# Side-chain replacements in a minibinder for NADH-quinone oxidoreductase subunit E 2

The target was NADH-quinone oxidoreductase subunit E 2 from Rhizobium meliloti.

Target sequence: MTMREEIEAAAARYPDRRSAIMPALMIAQKEHGHLPGPVLEEVAQILGVERVWVYELATFYTLFHTEPIGRFHLQLCDNVSCMLCGSEALLTHLETTLGIRKGETTPDGAFTLSTVECLGACEMAPVMQVGDDYHGNLDAARLDALLESFRAAERVTSVERAAAAPGE

Starting binder sequence: GPSMEDIEKEAVEIPRRKQENYEREYERLKEFLKSGKISEEEFREAMRILKEYVEELLHFLEMYWPGDPDMKEIIENLKELLKKI

Every structure described here, like every gain, loss or tie in binding, was computed rather than measured.

## 1. Y22L and R28E

The candidate carrying Y22L and R28E, both in helix 1, was predicted to bind less well than its parent, the starting design. Binder Y22 had packed against target E117 and hydrogen-bonded to it, whereas leucine, with no hydroxyl, lay against target C118. Binder R28 had touched target S81 and C122 and bonded to the C122 backbone. Glutamate kept only the C122 packing and brought a negative charge near target E123. Lost hydrogen bonds and repulsion were both plausible causes, and neither replacement was kept.

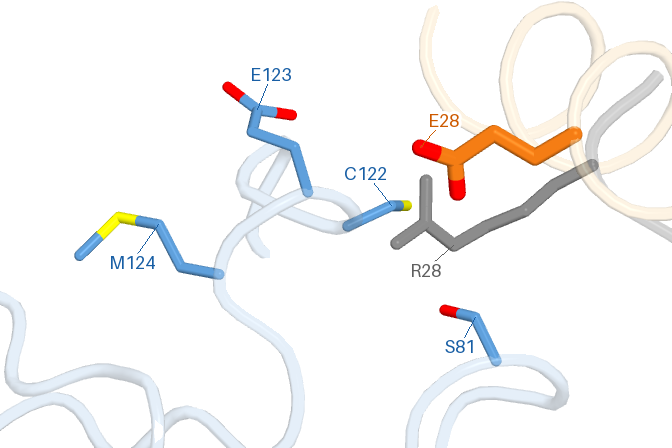
R28E, with the old side chain in gray, the new one in orange, and target S81, C122, E123 and M124 in blue. These views use one predicted model apiece and draw its polar contacts as dashes; a bond that most other predictions lack is treated as absent in the text.

## 2. F60M

For F60M, in helix 2, the computed verdict was a far better binder. Methionine lay against the same target residues as phenylalanine had, E56, L57 and F60, so the contacts alone did not explain the size of the gain. A flexible, unbranched chain may have fitted this surface more easily than a rigid ring, and nearby binder Y64 did gain packing against target E56. This candidate became the parent.

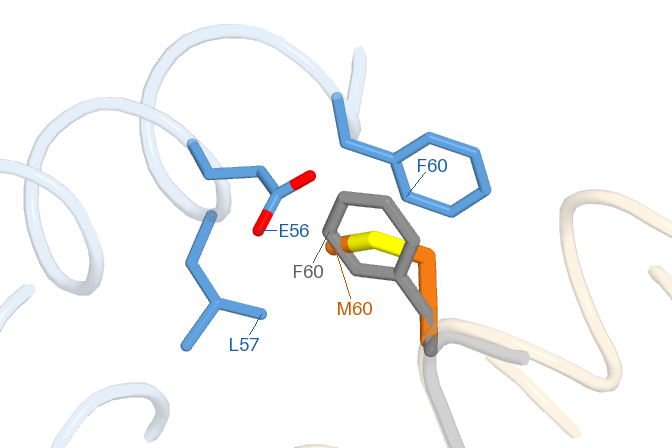
F60M beside target E56, L57 and F60.

## 3. E25L and M63V

Predicted binding after E25L and M63V was about unchanged. In helix 1, binder E25 had hydrogen-bonded to the backbone of target V80 and S81 and to the S81 side chain. Leucine gave up those bonds but packed against target N79, V80 and S81, perhaps in compensation. In helix 2, valine lost methionine's contact with target W53 while keeping the backbone hydrogen bond to target R18. The parent was retained.

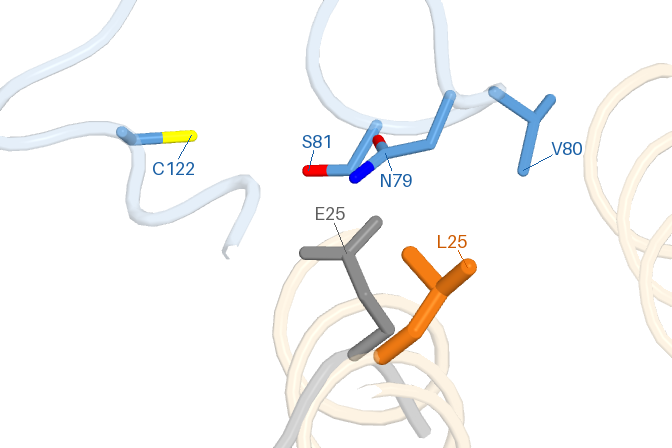
E25L beside target N79, V80, S81 and C122.

## 4. L57H and M63F

Next came L57H and M63F, both in helix 2, and modelled binding improved. Histidine preserved leucine's contact with target F60, and its polar ring added a hydrogen bond to target Y61. Phenylalanine at binder position 63 kept the contact with target W53 and the backbone bond to target R18, and also packed against that arginine. Either addition could have helped. Both replacements passed into the new parent.

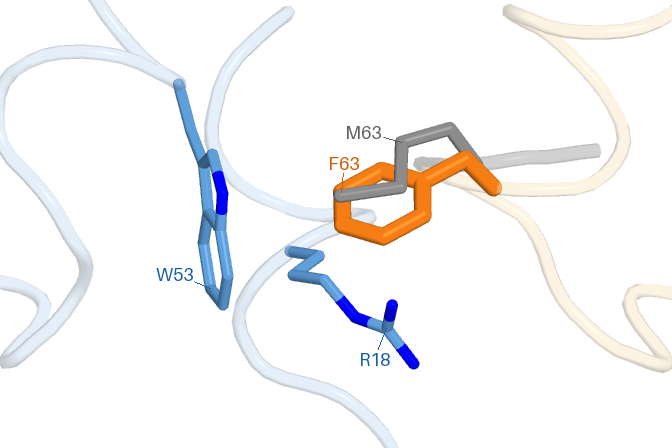
M63F with target R18 and W53.

## 5. L61W

Relative to the parent, L61W weakened the predicted association. Binder L61, in helix 2, had only grazed target Y61. Tryptophan formed a hydrogen bond to that tyrosine, but binder H57 lost its own, while binder P15 and K18 lost packing against target M22 and F60, respectively. The bulky indole probably disturbed its neighbours more than its new bond was worth. Leucine stayed.

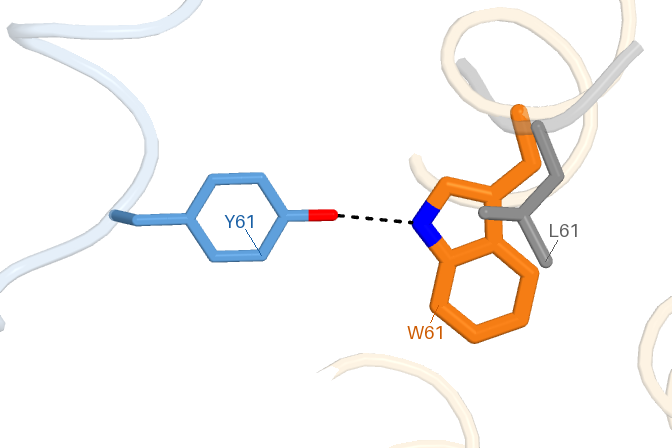
L61W with target Y61.

## 6. A11I and P15N

In terms of predicted binding, the candidate with A11I and P15N was slightly improved. Both positions lay in helix 1. Alanine had reached only target M22, whereas the larger isoleucine covered a hydrophobic patch formed by target M22, P23 and M26. Asparagine gave up proline's contact with target M22 but stayed against target Y61 and hydrogen-bonded to it, as binder H57 lost its bond there. That exchange may have limited the net benefit. The pair was carried forward.

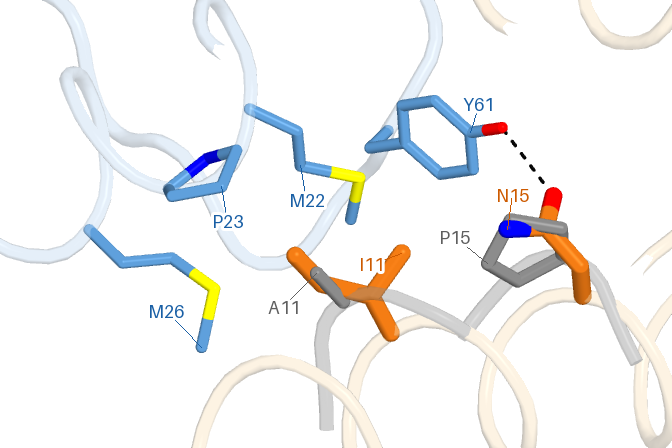
A11I and P15N with target M22, P23, M26 and Y61.

## 7. E8F and K18A

The computed verdict on E8F with K18A, both in helix 1, was an equivalent binder. Phenylalanine sacrificed a salt bridge to target R13 but extended its packing from target R13 and Y14 to A10 and P23. Alanine made no lasting contact, whereas binder K18 had lain along target F60 and Y61 and formed a salt bridge with E117. Binder Y22 also let go of target E117. The extra packing may have offset these losses, or neither position may have mattered much. The parent stood.

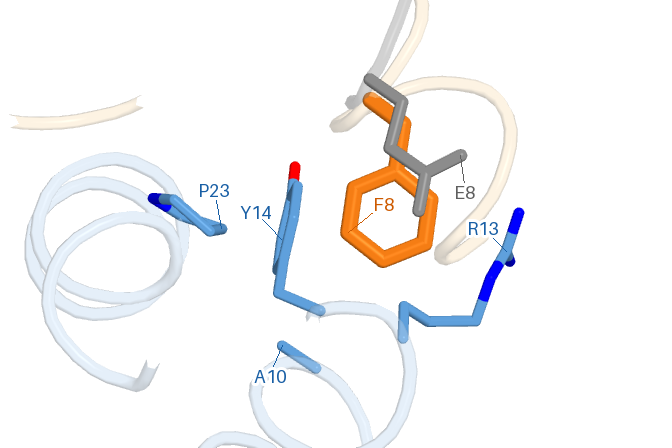
E8F among target A10, R13, Y14 and P23.

## 8. E25D

After E25D, binding was expected to remain about the same. Although shorter than glutamate, aspartate kept the hydrogen bonds to target S81 and to the backbone of V80 and S81, and added packing against V80. Elsewhere, binder Y22 lost contact with target E117, and binder N21 switched its hydrogen bond from target N79 to the C118 backbone. A carboxylate of either length apparently suited these backbone amides. Glutamate was retained.

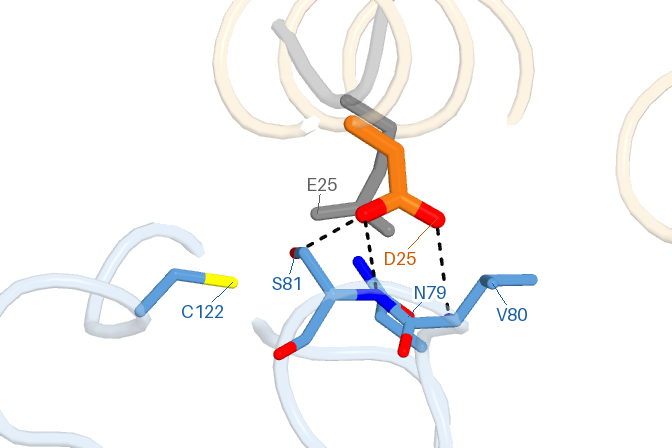
E25D beside target N79, V80, S81 and C122.

## 9. Y53R

The replacement examined next was Y53R, in helix 2, and predicted binding improved slightly. Tyrosine had simply rested against target V80. Arginine maintained that contact while adding a hydrogen bond to the backbone of target D78 and a salt bridge with target E117. No contacts changed elsewhere, so the benefit likely came from a long side chain that could both pack and carry positive charge to an acidic region. This candidate became the parent.

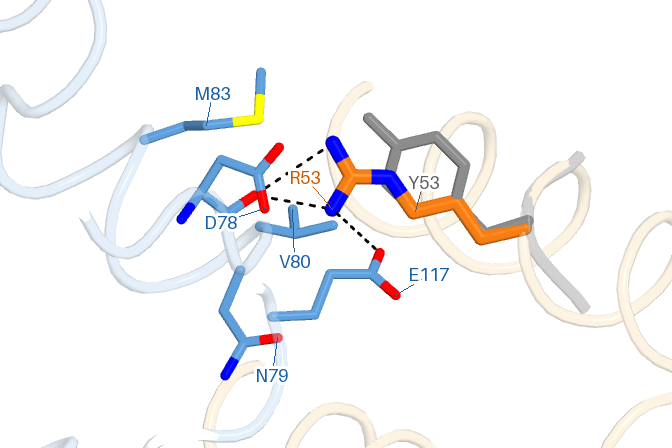
Y53R with target D78, N79, V80, M83 and E117.

## 10. I14V

Compared with the parent, I14V did not appreciably alter the modelled association. Valine, smaller by a methylene group, still reached target M22, Y61 and L63 from helix 1. Either branched hydrophobic residue seemed adequate for this patch, and isoleucine stayed.

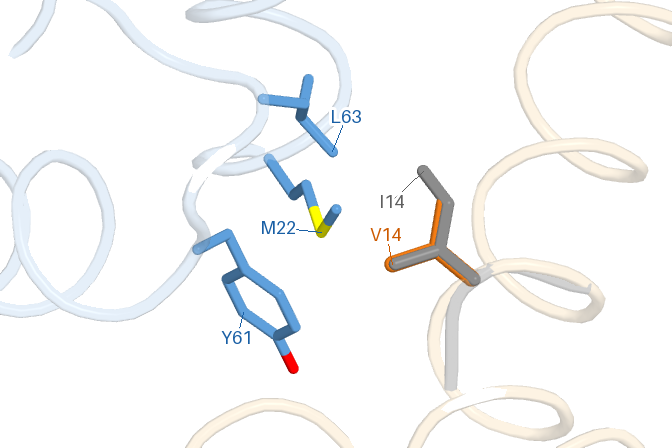
I14V against target M22, Y61 and L63.

## 11. W65G

Binding-wise, the W65G candidate was predicted to match the parent. The tryptophan, in the loop after helix 2, had covered target S19, M22 and Y61. Glycine offered only a backbone hydrogen bond to target S19, and binder F63 and Y64 lost interactions with target R18. A few contacts appeared along helix 1, but they did not clearly explain why removing so large a ring cost so little. The replacement was not adopted.

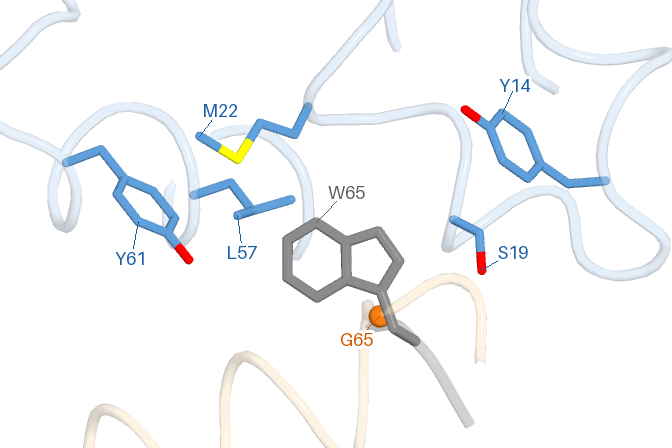
W65G with target Y14, S19, M22, L57 and Y61.

## 12. F63T

For F63T, the prediction was an equivalent binder. Threonine lost the ring's packing against target R18 and W53 but kept the hydrogen bond to R18, which came from the binder's backbone. An aromatic side chain therefore appeared dispensable here. This hinted that L57H had mattered more in candidate 4, although that replacement was never tested alone. The parent kept phenylalanine.

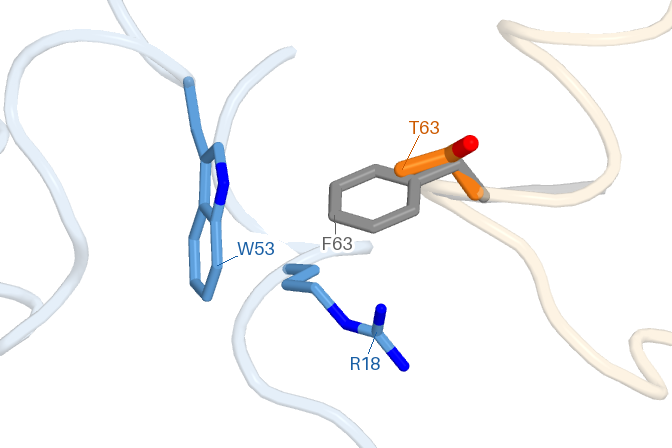
F63T with target R18 and W53.

## 13. E56M

Computed binding after E56M, in helix 2, was essentially unchanged. The binder's glutamate had leaned on target F60, and methionine did likewise while also touching target E56. Removing the charge and adding a contact brought no evident benefit, suggesting that either long side chain could supply the packing needed. The parent was retained.

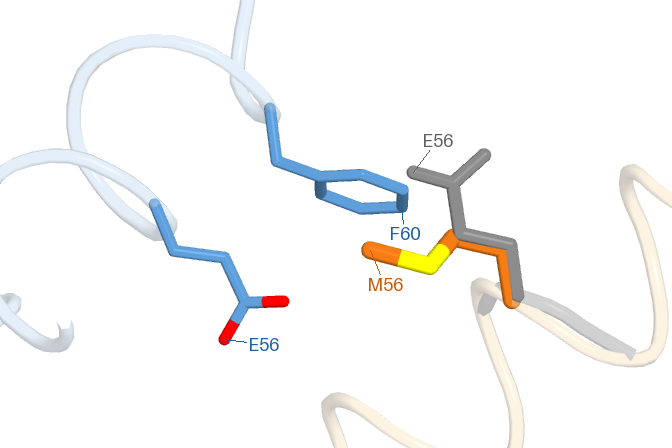
Binder E56M beside target E56 and F60.

## 14. E25D and W65F

Here E25D was combined with W65F, and predicted binding held steady. Aspartate again preserved the hydrogen bonds to target V80 and S81. In the binder's loop, the smaller phenylalanine ring touched target M22 but no longer S19 or Y61. The result agreed with the tolerance each position had shown separately, and neither replacement was carried forward.

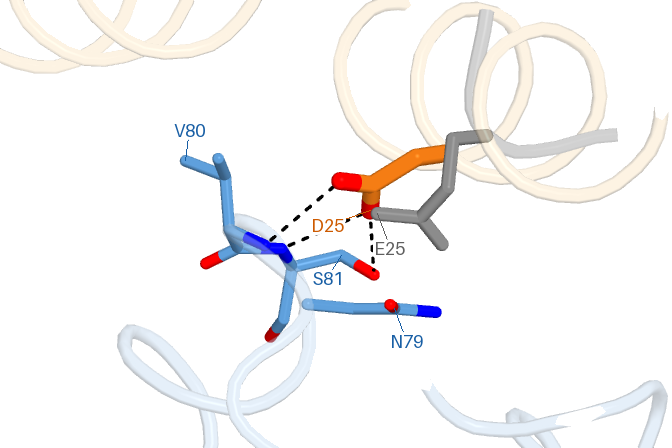
E25D with target N79, V80 and S81.

## 15. M60E

Relative to the parent, M60E left the predicted association about where it was. Glutamate still packed against target E56 and F60, though it lost target L57 and placed its charge near the acidic E56. Because glutamate shares methionine's flexible, unbranched stem, shape may have counted for more than hydrophobicity at this position. Methionine stayed.

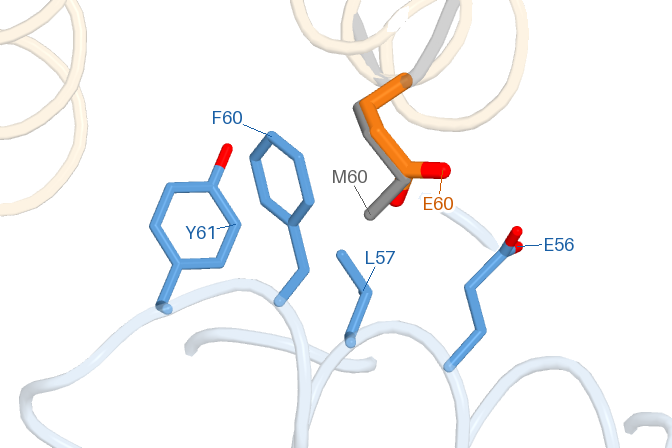
M60E beside target E56, L57, F60 and Y61.

## 16. E25I and M60G

In modelled binding, the candidate with E25I and M60G was impaired. Isoleucine touched only target N79, losing the hydrogen bonds to target V80 and S81. Glycine abandoned methionine's packing against target E56, L57 and F60, and it also tends to destabilize helices. Leucine had been tolerated at binder position 25 in candidate 3, which cast some suspicion on the glycine, but isoleucine covered less of the target than leucine had, so both could have contributed. The parent was kept.

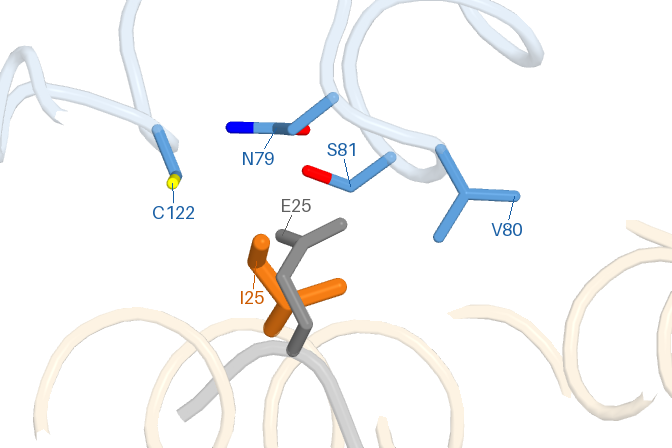
E25I beside target N79, V80, S81 and C122.

## The resulting design and the target's preferences

The best design was candidate 9, which carried A11I, P15N, Y53R, L57H, F60M and M63F and was predicted to bind far better than the starting design.

Final binder sequence: GPSMEDIEKEIVEINRRKQENYEREYERLKEFLKSGKISEEEFREAMRILKERVEEHLHMLEFYWPGDPDMKEIIENLKELLKKI

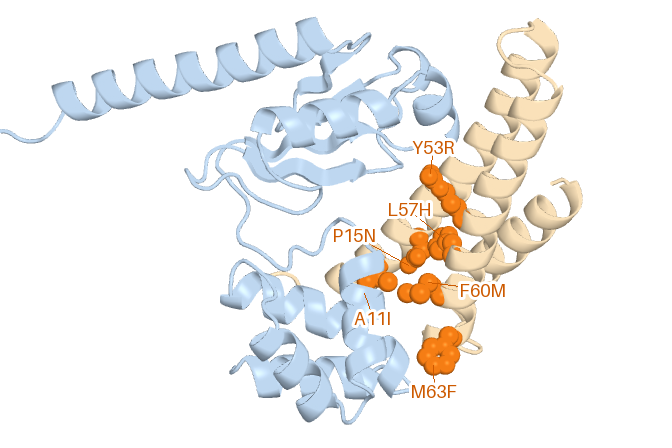
The whole final complex, with the target in pale blue, the binder in pale orange and the side chains that differ from the start as orange spheres.

The predictions most clearly favored a flexible, unbranched side chain at binder position 60, facing target E56, L57 and F60. Methionine far outperformed phenylalanine there, and glutamate later did about as well as methionine. They also slightly favored arginine at binder position 53, within reach of target E117 and the D78 backbone. Histidine at 57 with phenylalanine at 63, and more modestly isoleucine at 11 with asparagine at 15, were favored as pairs, each combining added packing with a polar group near target Y61.

In the final model, hydrophobic binder residues I7, I11 and I14 covered the patch around target M22, P23 and M26, while binder L29, F32, I38 and I49 covered target V80, S81, L84 and C85. Binder Y64 packed and hydrogen-bonded around target S19, W53 and E56, although its importance was never tested by replacement. Binder position 25 accepted either acidic residue against the backbone of target V80 and S81, and positions 14, 56, 63 and 65 tolerated the alternatives tried.

The predictions argued against bulky rings at binder positions 60 and 61, and against stripping the hydrogen bonds at 25 together with the side chain at 60. They also favored keeping the hydrogen-bonding Y22 and R28 in the binder over a leucine and glutamate pair that set a negative charge beside target E123.